# A nanobody against a Cyclobacteriaceae carboxypeptidase-like regulatory domain-containing protein

Target sequence: MEIKGKVLAKEGAPIEGATVMVVDGPGSWSDMAAITSKTGEFSLDVNEAGVFKVSVFFNNQSKNYSLEPSSKNQEIVFK

Starting nanobody, numbered sequentially along the chain: QVQLVESGGGVVQPGRSLRLSCAASGSISNIDIVGWYRQAPGKQRELVASINLEYGTTNYADSVKGRFTISRDNSKNTMYLQMNSLKPEDTAVYYCYALKTLGIIGGTRELKAYWGQGTQVTVSS

Structure prediction before any mutation:
Amino acid sequence: MEIKGKVLAKEGAPIEGATVMVVDGPGSWSDMAAITSKTGEFSLDVNEAGVFKVSVFFNNQSKNYSLEPSSKNQEIVFK
Amino acid sequence: QVQLVESGGGVVQPGRSLRLSCAASGSISNIDIVGWYRQAPGKQRELVASINLEYGTTNYADSVKGRFTISRDNSKNTMYLQMNSLKPEDTAVYYCYALKTLGIIGGTRELKAYWGQGTQVTVSS
Repeated sequence: MEIKGKVLAKEGAPIEGATVMVVDGPGSWSDMAAITSKTGEFSLDVNEAGVFKVSVFFNNQSKNYSLEPSSKNQEIVFK
Repeated sequence: QVQLVESGGGVVQPGRSLRLSCAASGSISNIDIVGWYRQAPGKQRELVASINLEYGTTNYADSVKGRFTISRDNSKNTMYLQMNSLKPEDTAVYYCYALKTLGIIGGTRELKAYWGQGTQVTVSS
């Protein structure tokens, strides 16, 4: 199962080099993190369905999001 | 493969200081990011501070900027969180963490997080 998508700035530009980190989840959630690519993309390999808390941090800012595994790319607007 | 041990938590009055320590051991090569998260009762775990070890840059939550300082002693594989001017809202379990690169898959860098067991900080009059 994957949580995958893009991290975008508020104007829509992709954010490269952001840290995307699982910080909470159901049961035996995996300790996975990613650094976003040049196109803002990330993928987190997770072991279980359910709601994961994902911390995104970049340039001295951080914010938490609730995400679930999906076949669709998910967009995170980081402001 | 990476073991993290926190220490330095406790109960203090508002306005006082604490220094947390996080000692790392095991397979500690290729660690890219280290830092601290905290979790207050009924709240999500939130970033407090981090160090990007490749560039030496630090990140702080807005709520702790100017009061908390993260630092590292490379000779001891230990990082610290100096917490000054503590407030009741700083009450939480504080976790140190380390991110170790596993590889690059599909153009993205994949990392594994290692967490300490947590240390309780309570700020109460």

All structures and binding changes described here were computed, and none was observed experimentally.

## CDR3 along the target's strands

Binding after T108I was predicted to be much stronger. In the binder's CDR3, threonine had touched target E41, and isoleucine kept that contact while also reaching target F42. Trading a hydroxyl for hydrocarbon probably suited the aromatic neighbor. This design became the parent sequence.

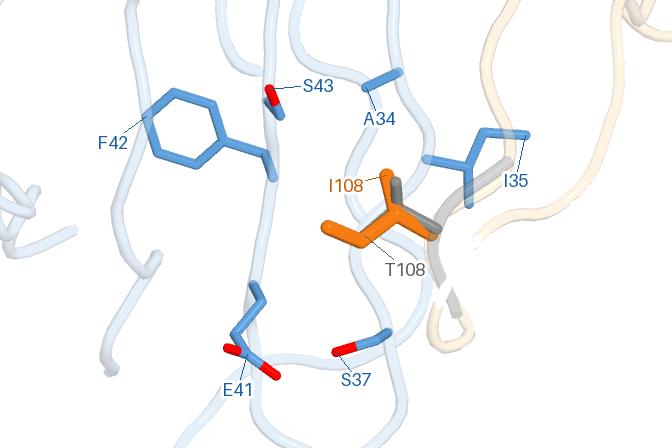
T108I near target E41 and F42, with the old side chain in gray, the new one in orange and target residues in blue. Dashes in these pictures mark polar contacts in a single prediction; the discussion ignores those that don't recur across predictions.

In this binder, R109Y reduced predicted binding, and it was dropped. Both arginine and tyrosine lay against target I35 and formed a backbone hydrogen bond with it, so the contacts did not explain the loss.

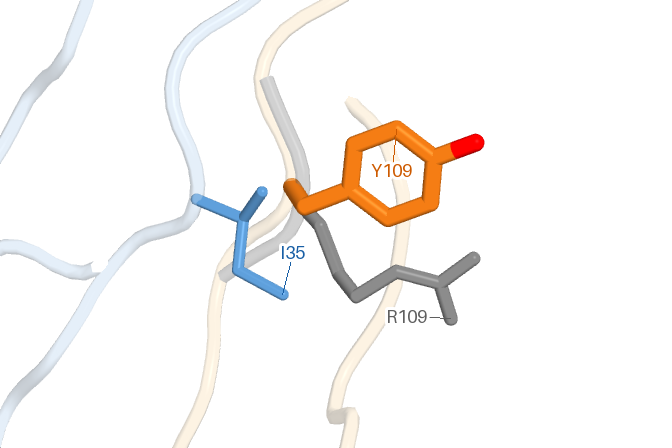
R109Y beside target I35.

The N52D/E54R/R109I/E110M change helped binding in the model and was carried forward. I109 kept the backbone bond to target I35 and offered it an aliphatic partner. M110 brushed target M32, A33 and S43, where glutamate had only grazed A33. In CDR2, R54 came just within reach of target I35, while position 52 stayed out of contact. A more hydrophobic CDR3 may have helped, but no substitution could be credited alone.

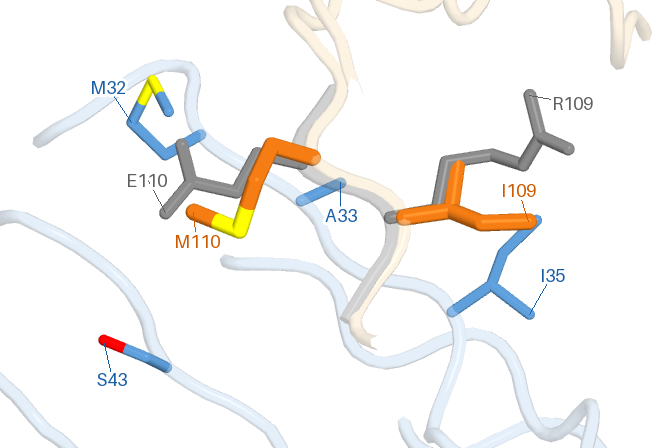
R109I and E110M with target M32, A33, I35 and S43.

## The face around target M21, F57 and N60

With I28L/D32L/T58I/Y97W applied, binding was presumably enhanced, and this design became the parent sequence. At the base of CDR3, Y97 had rested on target M21, and the larger tryptophan spanned both M21 and F57, a plausible source of the gain. In CDR1, L28 made no steady contact and L32 skimmed target I35, while I58 in CDR2 stayed marginal to target N60. Binder N59 also gained a hydrogen bond to the backbone of target N60.

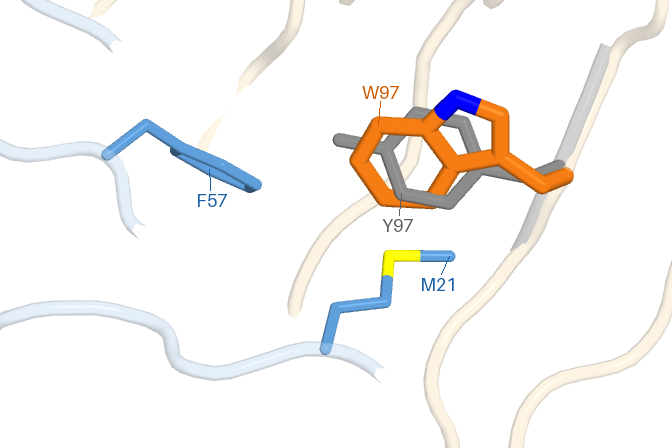
Y97W with target M21 and F57.

I33W/R54E/I109L/K112I made predicted binding much weaker, so the parent stood. In CDR1, I33 had sat against target T19 and I35, but tryptophan met F57 instead. E54 lost the light touch on target I35, L109 preserved its predecessor's contacts, and I112 leaned on target D31. The hydrogen bonds from binder N59, Y60 and K65 to target N60 vanished, perhaps because the bulky tryptophan disturbed the fit.

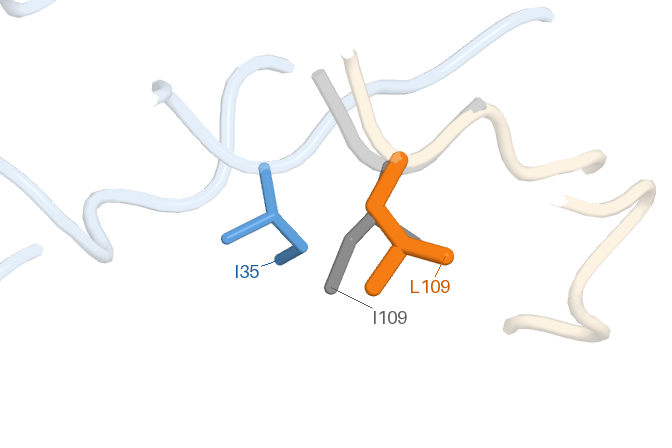
I109L beside target I35.

Binding after N59M/L102I/M110H/L111I was computed to be far weaker, and the design was discarded. Methionine at binder position 59 spread over target F57 and N59 through S62, but gave up the hydrogen bond to N60. I102 and H110 lost their contacts with target M32 and S43, respectively. I111 remained against target A33, A34 and I35 without leucine's backbone bond to A33. The added surface apparently did not make up for these losses.

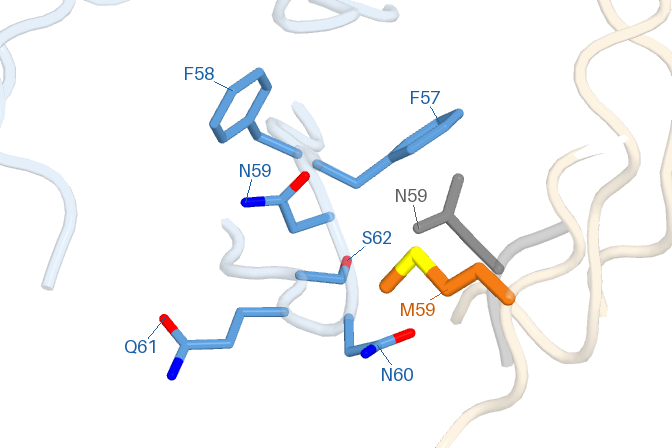
Binder N59M with target F57 through S62.

## The strand from target A33 to S37 and its neighbors

In this binder, S50F/I58Q/I109Y/L111V sharply reduced modelled binding and was not kept. The pose shifted. In CDR2, F50 reached beyond serine's partner, target F57, to N60 and Q61, and the backbone of Q58 bonded to target N60. Meanwhile Y109 and V111 lost the backbone bonds to target I35 and A33, suggesting that CDR3 no longer paired properly with that strand.

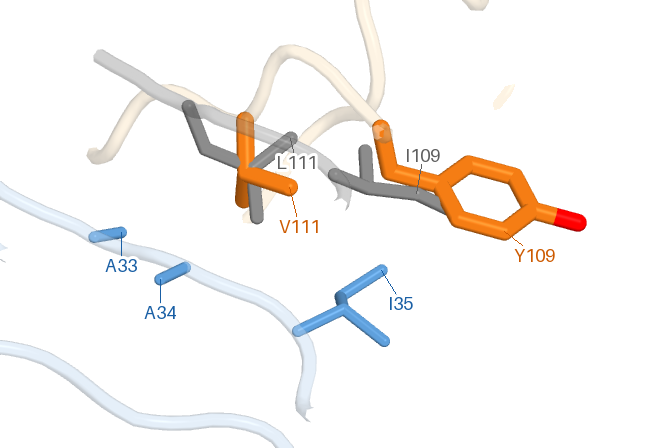
L111V and I109Y with target A33, A34 and I35.

The I58R/I108R/L111I/K112G change badly hurt predicted binding and was rejected. No reliable complex emerged, so the new contacts were unknown. Positions 58 and 112 had been peripheral, making the charge at 108, beside target F42, and the altered branching at 111 the likelier culprits.

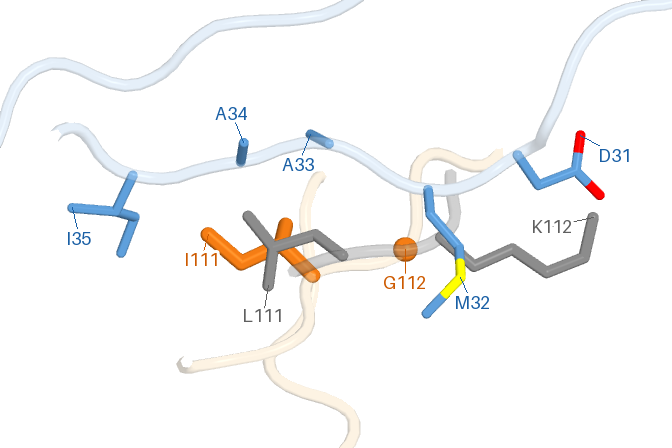
L111I and K112G with target D31 through I35.

With S50D/W97L/I108L/K112R applied, binding was expected to fall steeply, and the parent was retained. D50 put a charge near target F57 and scarcely reached it, while L97 held target M21 but lost F57. L108 added target S43 to E41 and F42, and R112 lay more firmly against target D31. Uncovering the F57 ring may have outweighed those additions.

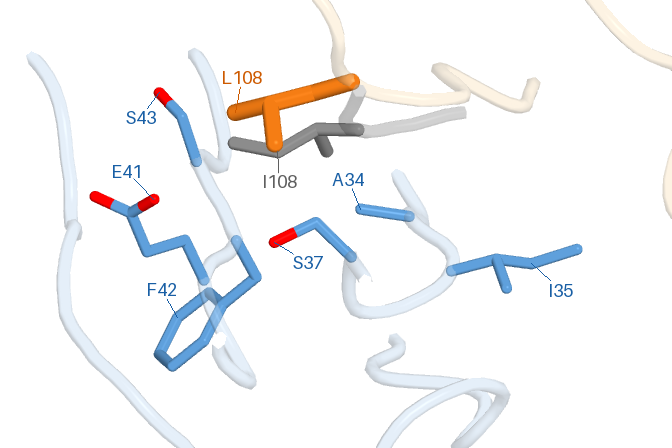
I108L near target E41, F42 and S43.

G107H made predicted binding weaker and was set aside. Histidine, like glycine, only grazed target S37, so the contacts offered little explanation. This part of CDR3 may have needed glycine's backbone freedom.

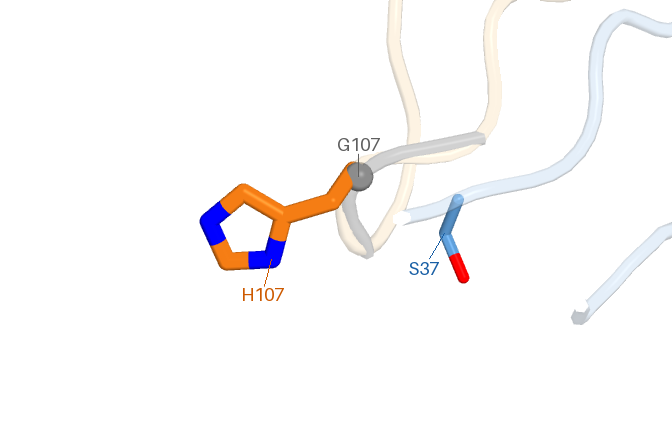
G107H beside target S37.

Binding after L32D/N59F/L99F/L111S was predicted to be much weaker, and none of these substitutions was kept. The model could not place the binder with confidence. In the parent, L99 had fitted against target M21 and A33, where phenylalanine might have been too large. Serine removed most of the hydrophobic side chain at 111, phenylalanine removed the amide at 59, and aspartate restored a charge near target I35.

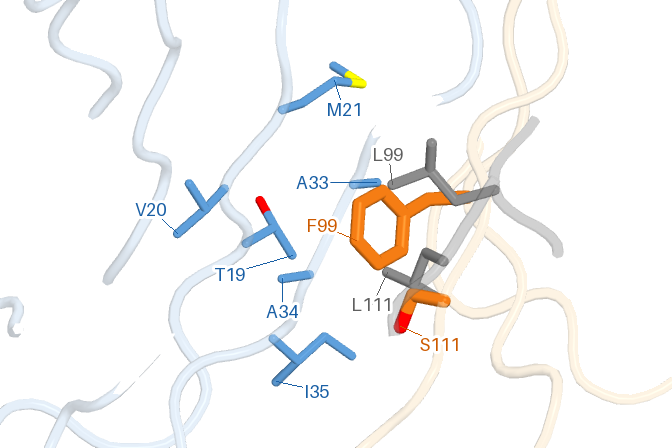
L99F and L111S with target T19, M21, A33, A34 and I35.

In this binder, L111V alone greatly reduced computed binding, so leucine stayed. Valine still touched target A33, A34 and I35, but the backbone bond to A33 was gone. Binder I33 also lost target T19 and I35, and L99 lost target A33. Leucine's length and branching farther from the backbone probably let the strands pair while seating the neighbors. That reading also fitted the missing bond in the earlier design with N59M and L111I.

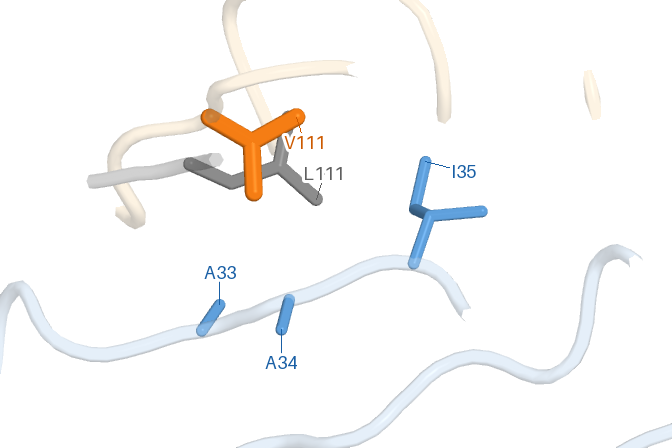
L111V against target A33, A34 and I35.

The R54T/N59Q/I109G/L111I change severely hurt binding in the prediction and was abandoned. Without a trustworthy pose, only the parent's contacts offered clues. Glycine removed the side chain facing target I35, and isoleucine again branched next to the backbone at 111. Glutamine lengthened the amide that had bonded to target N60, while threonine replaced a marginal arginine.

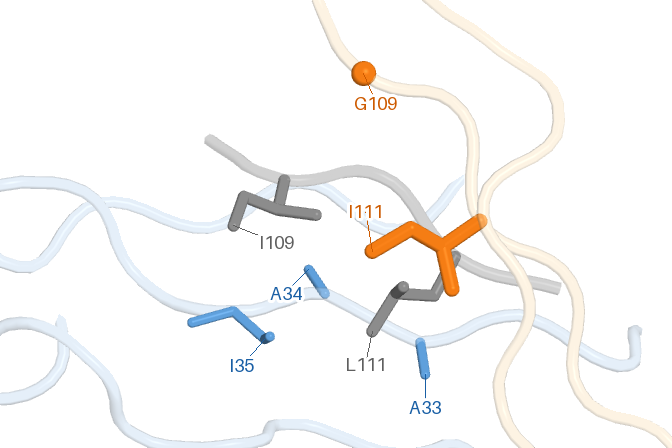
L111I and I109G with target A33, A34 and I35, the variant laid onto the earlier design's pose.

## The patches at target F42 and F57

With I108N applied, binding was presumably much reduced, and isoleucine was retained. Asparagine still met target F42 but lost E41. Together with the original threonine, this suggested that reaching the ring was not enough, and that the site preferred a nonpolar side chain covering both residues.

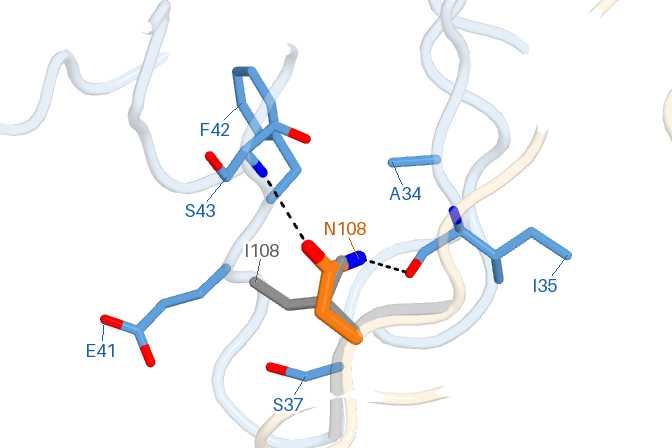
I108N near target E41 and F42.

L32N/Y55S/W97Y/G103S made modelled binding weaker, leaving the parent unchanged. Returning to tyrosine at 97 kept target M21 but gave up F57, and N32 lost the faint contact with target I35. Positions 55 and 103 had no steady contact before or after. Binder N59 and K65 also lost their hydrogen bonds to target N60. The result was consistent with a benefit from tryptophan, without isolating it.

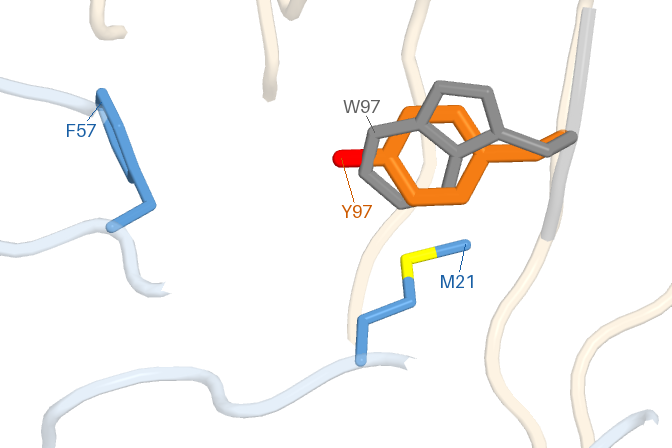
W97Y with target M21 and F57.

Binding after S50L/N59V/I108L/I109V was predicted to be far weaker, and the design was dropped. L50 stayed against target F57, L108 added target S43, and V109 kept its hold on target I35. V59 touched target F57 and N60 but could not make asparagine's side-chain hydrogen bond. In the framework, L47 lost target F57 and R45 switched its backbone bond from target N64 to K53, hinting that larger hydrophobic groups in CDR2 had displaced this side of the binder.

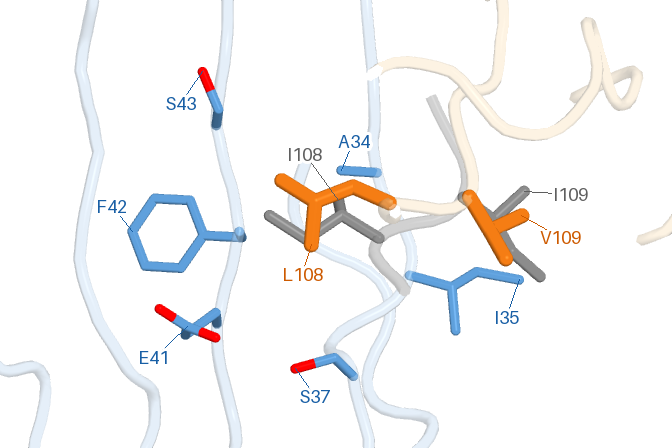
I108L and I109V with target I35, E41, F42 and S43.

## The strand from target D31 to I35

In this binder, R54K/G107N/I108T/L111D strongly reduced expected binding and was rejected. No dependable pose was found. Lysine conserved the charge at 54, but the design surrendered glycine at 107, reversed the favorable substitution at 108, and put a carboxylate where leucine had covered target A33, A34 and I35. Burying that charge would probably have been costly.

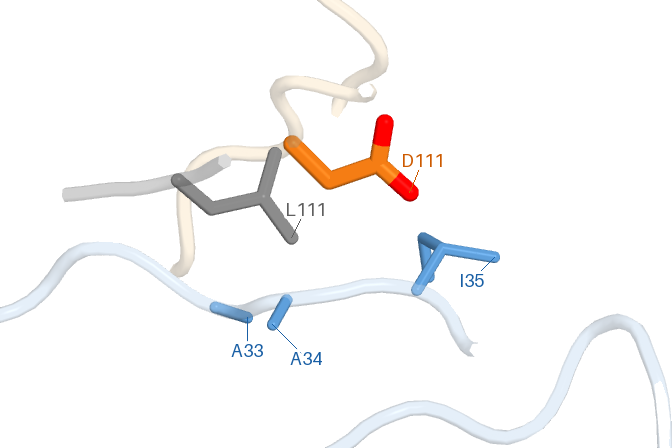
L111D with target A33, A34 and I35.

The A113Y change greatly hurt predicted binding and was not adopted. Alanine had nestled against target D31 and joined it through a backbone hydrogen bond, whereas tyrosine left the model unable to settle on a complex. Such a close approach of the backbones probably left no room for a ring.

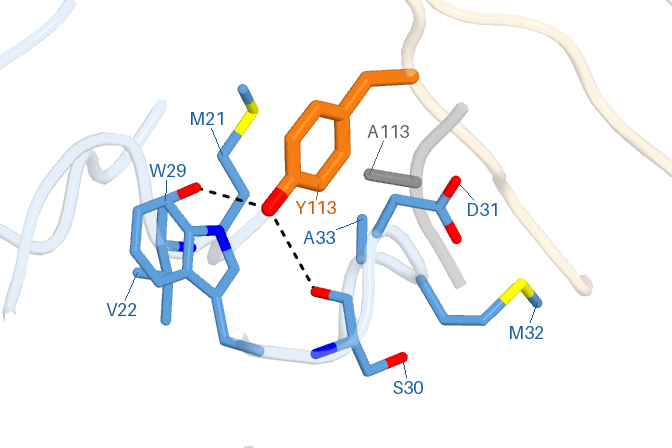
A113Y with target M21, V22 and W29 through A33.

## The interface as a whole

The best design carried I28L/D32L/N52D/E54R/T58I/Y97W/T108I/R109I/E110M. Its interface was modelled with confidence, and it was predicted to bind much more strongly than the starting nanobody.

Final sequence: QVQLVESGGGVVQPGRSLRLSCAASGSLSNILIVGWYRQAPGKQRELVASIDLRYGTINYADSVKGRFTISRDNSKNTMYLQMNSLKPEDTAVYYCWALKTLGIIGGIIMLKAYWGQGTQVTVSS

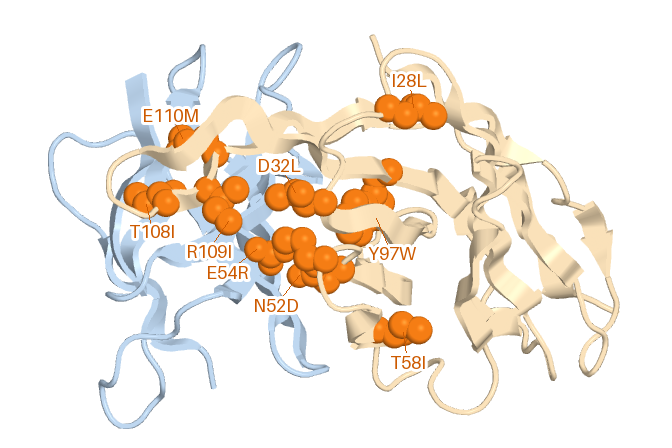
The final complex, with the target in pale blue, the binder in pale orange and side chains that differ from the start as orange spheres.

The predictions favored a CDR3 paired with the target's strand, through backbone bonds from binder positions 109, 111 and 113 to target I35, A33 and D31. The clearest side-chain preferences, each shown by single substitutions, were isoleucine at 108 against target E41 and F42, leucine at 111, a small alanine at 113 and glycine at 107.

Support for the rest came from combined substitutions and was less certain. It favored binder W97 across target M21 and F57, aliphatic I33 and I109 against target I35, L99 against target M21 and A33, and M110 near target S43. A small S50 beside target F57 and a hydrogen-bonding N59 facing target N60 completed the preferred loops, while framework Y37, R45, L47, Y60, K65 and W115 contributed contacts without being varied.

The predictions argued against polar residues at 108, valine at 111 (and probably isoleucine or polar groups), and aromatic rings at 107, 109 or 113. Extra contacts were generally a poor trade when they came with the loss of hydrogen bonds to target A33, I35 or N60.